Designing a helical binder for a Campylobacter rhodanese-like protein

The target is a rhodanese-like domain-containing protein from an unclassified Campylobacter, and the sequence used may be just one domain of it.

Target sequence: MPKINFNEIKSIEITKQNAENFEQLIDIRTPYEWNETGVIKGAKLVYFYDNDRVFNPKFLEEILAVVDVNKPVALICRRGVRSLMGAEILASSGLFKEIINLSGGMSKLLFEGYETQEIEKP

The site combines a helix running through target V81, M85, E88 and S92 with loops that carry the N-terminal residues, F48, Y49, R53, F55 and R79. The binder is an 89-residue miniprotein that faces it with two helices.

Starting binder: MEEEEDREERIESLEDALEDFIMDLRFLIILFRRKVREVLEEIMELAREGDPGSREEIIELIKMLIKEARRFVERAVEIFEEFEEDINQ

Folding the sequences together gives this model.
Amino acid sequence: MPKINFNEIKSIEITKQNAENFEQLIDIRTPYEWNETGVIKGAKLVYFYDNDRVFNPKFLEEILAVVDVNKPVALICRRGVRSLMGAEILASSGLFKEIINLSGGMSKLLFEGYETQEIEKP
Amino acid sequence: MEEEEDREERIESLEDALEDFIMDLRFLIILFRRKVREVLEEIMELAREGDPGSREEIIELIKMLIKEARRFVERAVEIFEEFEEDINQ
């Protein structure tokens, strides 16, 4: 086996029926987007780009702090583009057993009428 | 007056969509370039060592690059399509 091994990325289409079935779900949208729409119940929030379009330099570190790398980790964004790029970062680390990109994103889920949870502050 | 404000809003909306598009595409290219560099470095190392089985390991690395190239194209198309959707709003 070569020393380099990029993790594989699985794509699963998000639906109203499966949205709460992902034990380790990360919403990587901007904080503005989280406030605008709400989030999937139980989602962890780790932004990929901030509100000023600046990449989060601690993206991988922050995800590692809130997940078990031996369990599936699912990423969601607005339409599936940022979550694919986020999944590529995770895959390149070689640290994750299973990486899931949720295709269709929050746009599809909201169109289907999923009732999001407002983000809370302490 | 209202037409000028609408024009300014369309320009700002287009600029925002363009900035998102450029940022996403630039990021995708950076990630792809890094992956290619890492794989090429390993190929070079294997070639220098010349151990039995190095040829087959290099072939597997080339297959990895082919797979990554296909993924790169798919992701780029998705970025282009997102931009198209954004400017049609």

Structures and binding effects here are presumably reasonable estimates from a predictive model, and none is measured. Each design is compared with the parent sequence, the best one so far. Replacements are always in the binder.

What does M64P do in helix 2? Result: a predicted loss, so it is not kept. Binder M64 rests against target F6, but with proline the model cannot place the binder reliably. Proline lacks a backbone amide hydrogen and probably disturbs the helix.

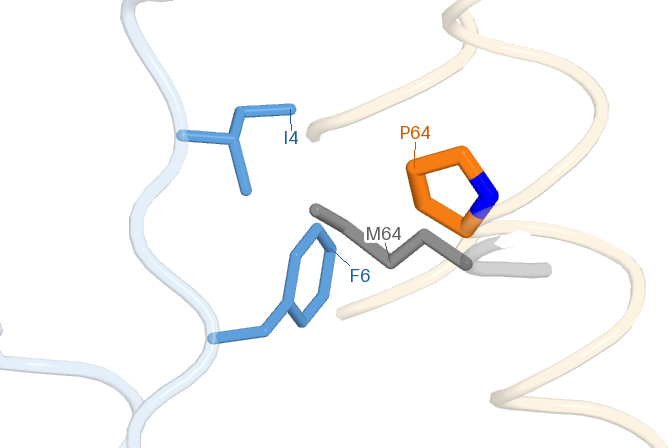
M64P near target I4 and F6, with the old side chain gray, the new one orange and target residues blue. Throughout, dashed lines are the polar contacts of just the one model drawn; the description keeps to bonds found in a majority of the models.

How does D16S + E42D fare in helix 1? Result: a predicted loss, and the parent stays. Binder D16 forms a salt bridge with target R53, while binder E42 lies against target P2, K3 and I4 and hydrogen bonds to the backbone of the latter two. The new design has no dependable binding position. Serine removes a charge and aspartate shortens a side chain, and either could be responsible.

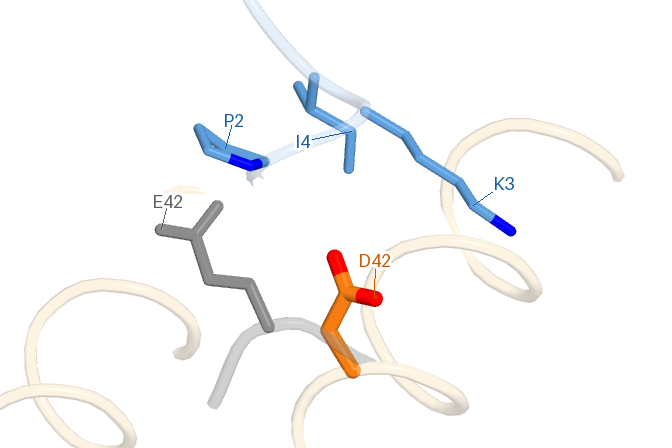
E42D beside target P2, K3 and I4.

What follows from E57R + E85L in helix 2? Result: no appreciable predicted change, so neither is adopted. Binder position 57 only grazes the target's N-terminus with either side chain. Binder L85 trades a salt bridge with target R79 for packing against it, and two binder contacts with target F6 disappear. That salt bridge seems dispensable.

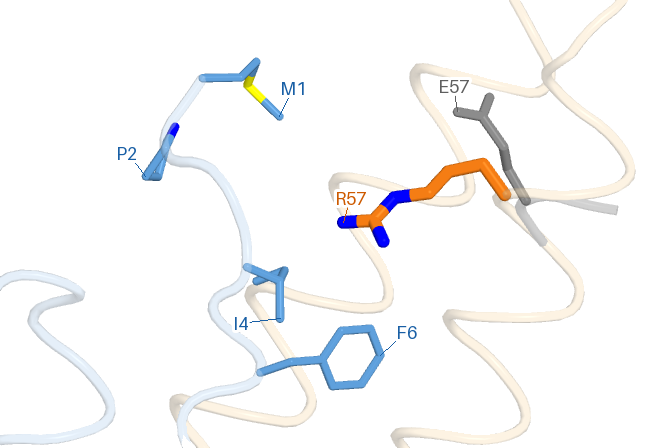
E57R with target M1, P2, I4 and F6.

How does F27M affect helix 1? Result: a predicted gain, giving a new parent sequence. Binder F27 contacts target F48, F55, M85 and I89. Methionine keeps the first three and reaches target Y49 instead of I89, while binder M23 gains a backbone hydrogen bond with Y49. A flexible hydrophobic chain may fit among these aromatic rings better than a rigid ring does.

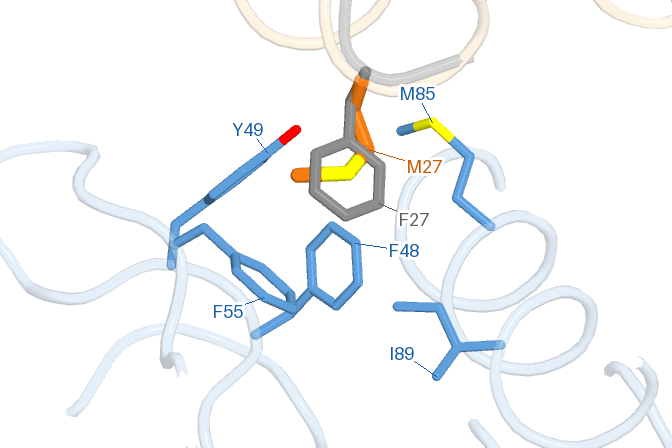
F27M among target F48, Y49, F55, M85 and I89.

What happens with E45D in helix 1? Result: the prediction is essentially level, and E45 stays. The shorter acid loses the salt bridge to target K3, and the one between binder R71 and target E88 also goes. Neither appears essential, perhaps because water competes for exposed charges.

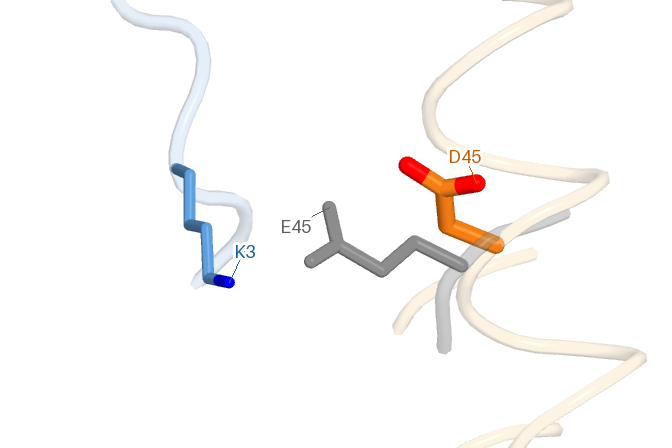
E45D near target K3.

What about D16V + E42L, both in helix 1? Result: the pair brings a predicted loss and is dropped. The parent's acids bond to target R53 and the target's N-terminal backbone, which hydrocarbon side chains cannot do. The modelled complex becomes uncertain, and the two effects cannot be separated.

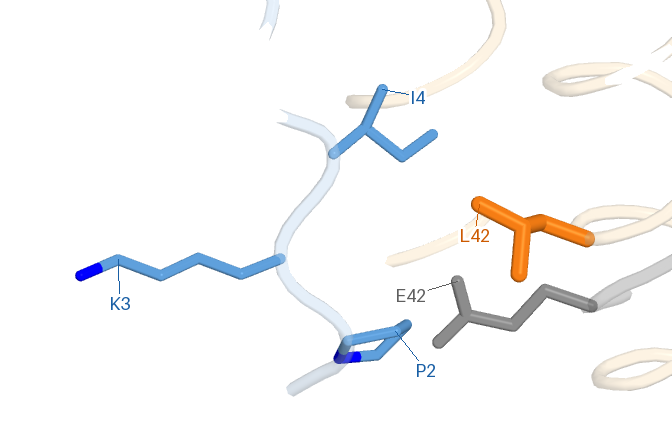
E42L beside target P2, K3 and I4.

How does helix 1 take M27W + V39L? Result: a large predicted loss, leaving the parent in place. Binder M27 sits in the target's aromatic cluster and binder V39 touches target F6. With both enlarged, no reliable arrangement emerges. Crowding is plausible at either position.

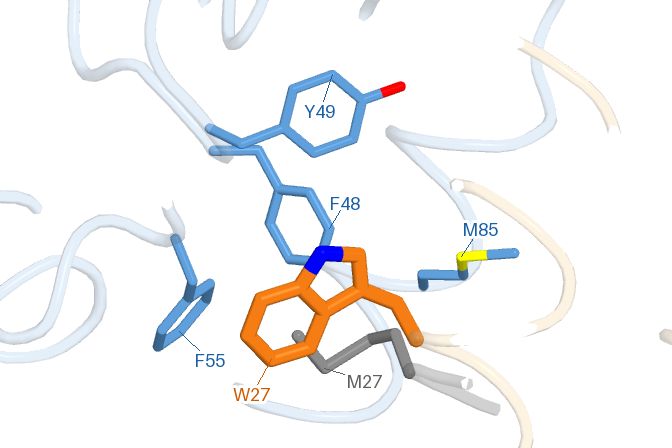
M27W with target F48, Y49, F55 and M85.

What is the effect of D24Y + L28Q in helix 1? Result: the predicted loss is large, and both are discarded. Binder D24 hydrogen bonds to target Y49 and lies against target V81 and M85, while binder L28 just brushes M85. The variant cannot be docked with confidence. A bulky ring may not fit where the small acid does, though the polar glutamine could also contribute.

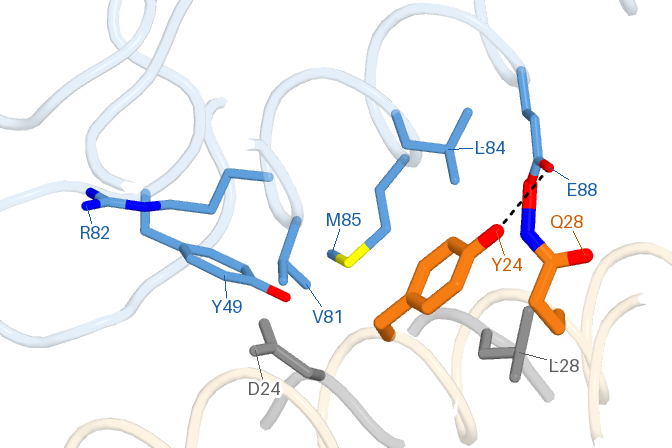
D24Y + L28Q near target Y49, V81, M85 and E88.

Where does M27I + K35L, in helix 1, lead? Result: to a large predicted loss, so the parent stands. Isoleucine is shorter and more branched than the methionine nestled by target F48, Y49 and F55. Leucine cannot reproduce the salt bridge from binder K35 to target E88. Either could explain why the model finds no convincing complex.

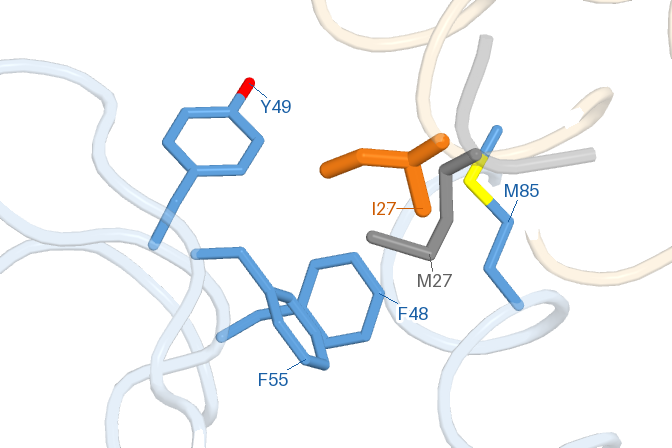
M27I with target F48, Y49, F55 and M85.

What does M23A + L31I do in helix 1? Result: a large predicted gain, and both are carried forward. Binder A23 gives up packing on target R53 but keeps its packing and backbone hydrogen bond with target Y49. Binder I31 touches target M85 and I89, as leucine does. Binder D24 adds a backbone hydrogen bond with Y49, and binder K35 reaches target S92. Alanine may let the helix settle closer, but neither replacement is tested alone.

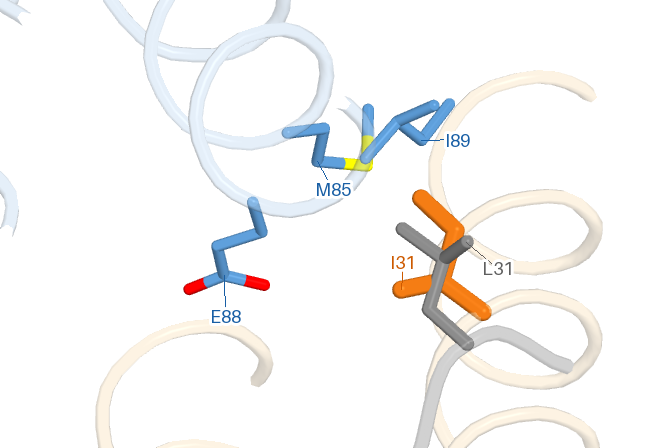
L31I beside target M85, E88 and I89.

How does D16E fare in helix 1? Result: predicted binding is about the same, and D16 is retained. The longer acid loses the salt bridge and only skims target R53. Binder E19 and D20 also pair with that arginine, which may make up for it.

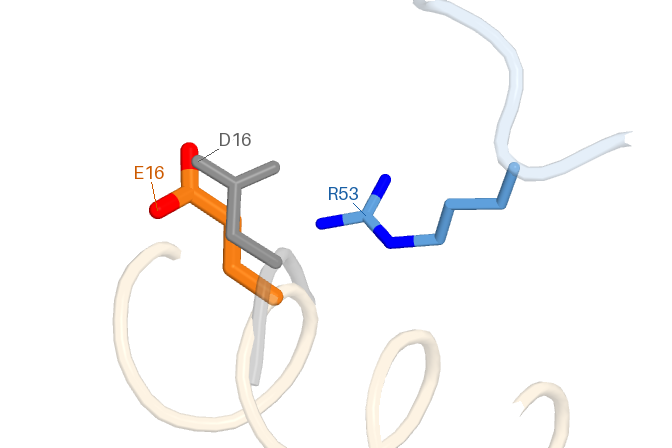
D16E near target R53.

What comes of A23L + E42Y in helix 1? Result: a predicted loss, so neither is kept. Binder L23 reaches target R53, but neighboring binder D24 loses both hydrogen bonds with target Y49 and its contact with target M85. Binder Y42 still lies against target K3 and I4, without the bond to the I4 backbone. New packing elsewhere does not compensate. This fits a preference for a small residue at 23, although tyrosine may share the cost.

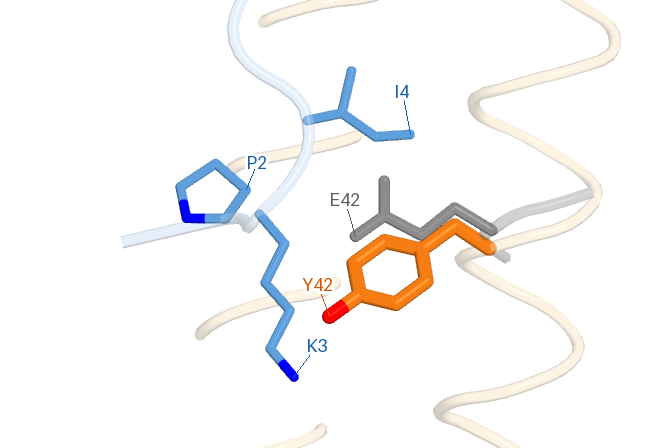
E42Y beside target P2, K3 and I4.

What happens with E68L + E78L in helix 2? Result: the pair yields a predicted gain and enters the parent sequence. Binder L68 contacts target F6 as glutamate does, and binder L78 only brushes target V81 and L84. Binder L28 gains packing on target M85, and binder F32 and K35 gain contacts with target E88, though binder E42 loses its bond to the target I4 backbone. Leucine plausibly suits these nonpolar neighbors and removes an acid near target E88, but the credit cannot be divided.

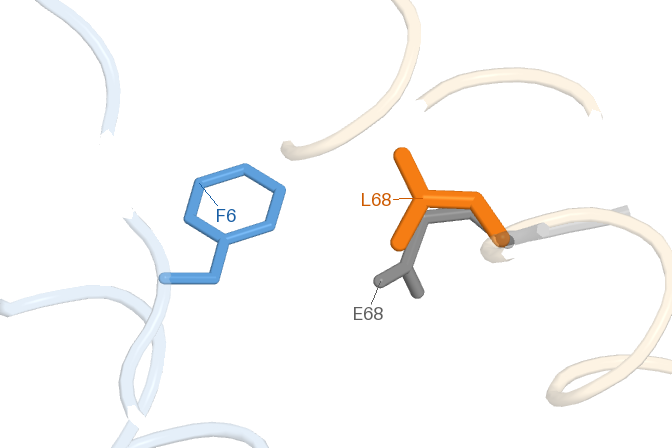
E68L next to target F6.

Does E41N in helix 1 matter? Result: little changes in the prediction, and it is not adopted. Neither side chain makes a lasting contact with the target.

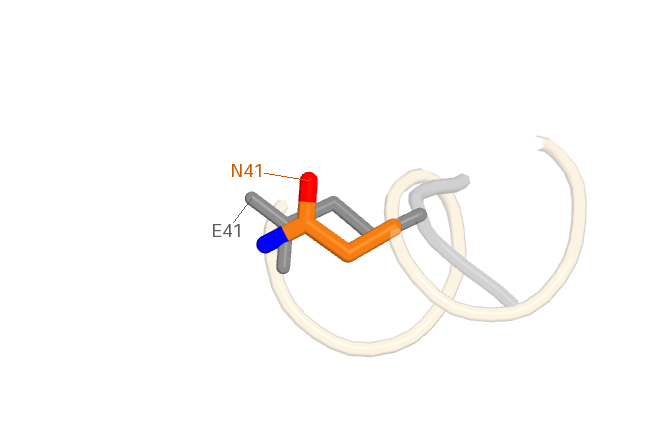
E41N, with no target residue close enough to draw.

Does E15R in helix 1 matter? Result: a predicted tie, so the parent stays. Binder position 15 has no stable target contact before or after, which probably explains why a charge reversal is tolerated.

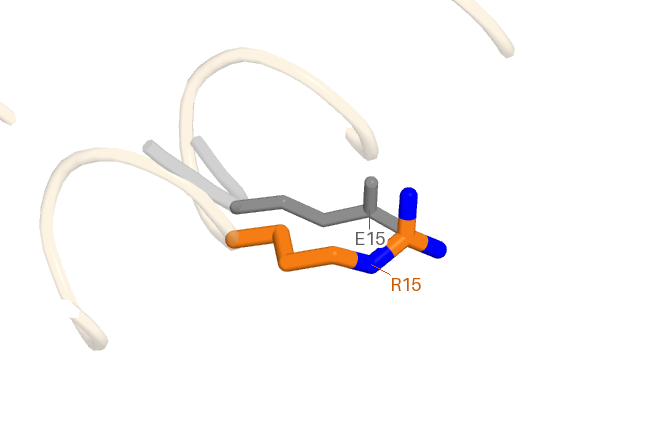
E15R, with no target residue near enough to show.

How does M27N affect helix 1? Result: it causes a predicted loss, and methionine remains. Asparagine keeps only target F48 of the three aromatic partners. Backbone hydrogen bonds from binder A23 and D24 to target Y49, and from binder D16 to target R53, also vanish. A short polar side chain apparently cannot fill this hydrophobic space and steady its neighbors.

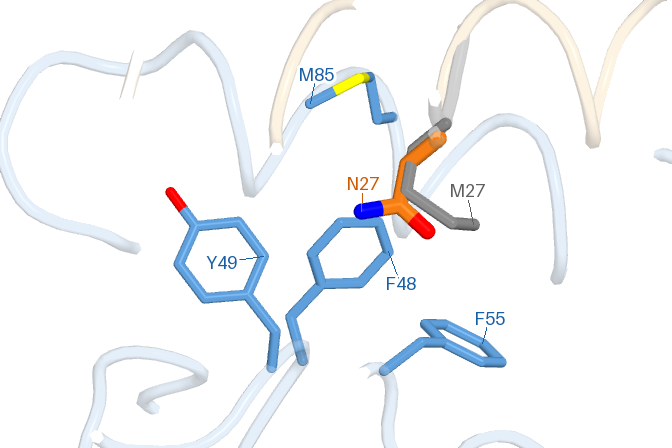
M27N among target F48, Y49, F55 and M85.

What about E19L + M64L, one in each helix? Result: neither a predicted gain nor a loss, and the parent is unchanged. Binder L19 still rests on target R53, without the salt bridge. Binder L64 covers target I4 and F6 as methionine does, so hydrophobic packing seems sufficient at both positions.

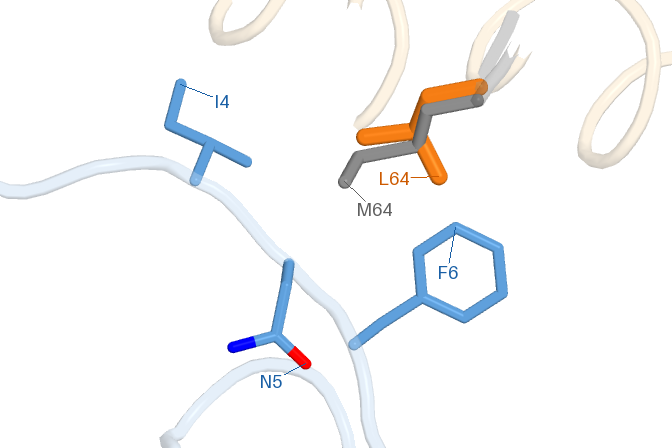
M64L near target I4, N5 and F6.

How does helix 2 take L68W + L78F? Result: a predicted loss, so both leucines stay. Binder W68 still touches target F6, and binder F78 now packs against target G80, V81 and L84. Despite other new contacts, binder V39 and M64 lose target F6, and binder L28 loses target M85. The larger rings may displace existing packing.

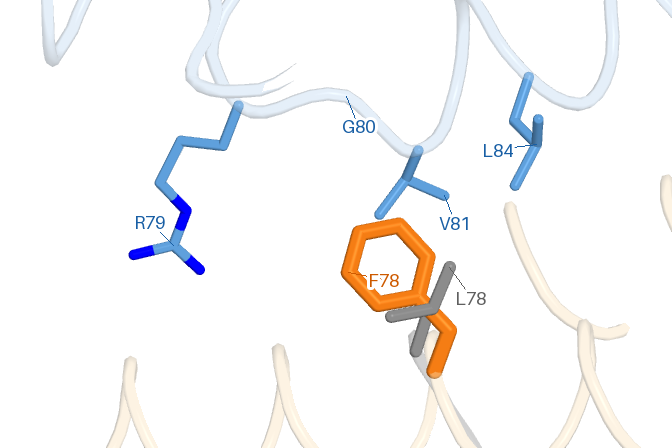
L78F with target R79, G80, V81 and L84.

What does D20R do in helix 1? Result: this replacement gives a predicted loss and is set aside. The salt bridge to target R53 gives way to a positive charge close to target R53 and R79, so repulsion is the likely cause. Binder D16 also loses its backbone hydrogen bond with R53, and binder A23 its packing on target Y49.

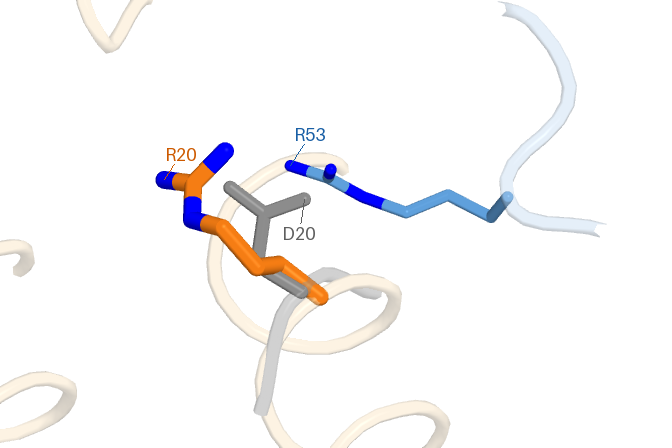
D20R beside target R53.

The best design overall carries M23A + F27M + L31I + E68L + E78L. It shows a large predicted gain over the start and has a confidently modelled interface.

Final binder: MEEEEDREERIESLEDALEDFIADLRMLIIIFRRKVREVLEEIMELAREGDPGSREEIIELIKMLIKLARRFVERAVLIFEEFEEDINQ

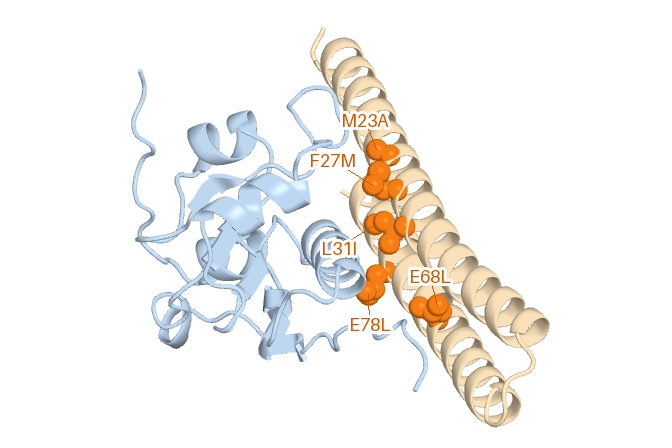
The final complex, with the target pale blue, the binder pale orange and side chains that differ from the start as orange spheres.

For this target, the predictions favor a flexible hydrophobic methionine at binder position 27, against target F48, Y49 and F55. They favor a small residue at binder 23 beside a hydrogen-bonding D24, both meeting target Y49, and an acid at binder 20 facing target R53. Medium-sized hydrophobic side chains suit binder 31, against target M85 and I89, binder 39, 64 and 68, around target F6, and binder 78 at the edge. Binder K35, paired with target E88, and binder E42, along the target's N-terminus, are prudent to keep. The evidence for positions 23, 24, 31, 35, 39, 42, 68 and 78 comes only from paired replacements.

The predictions argue against proline at binder 64, a positive charge at 20 and a short polar residue at 27, and less directly against bulky rings at 24, 27, 42, 68 and 78. Binder positions 15 and 41, and the individual salt bridges from 16, 19, 45 and 85, appear to leave more freedom.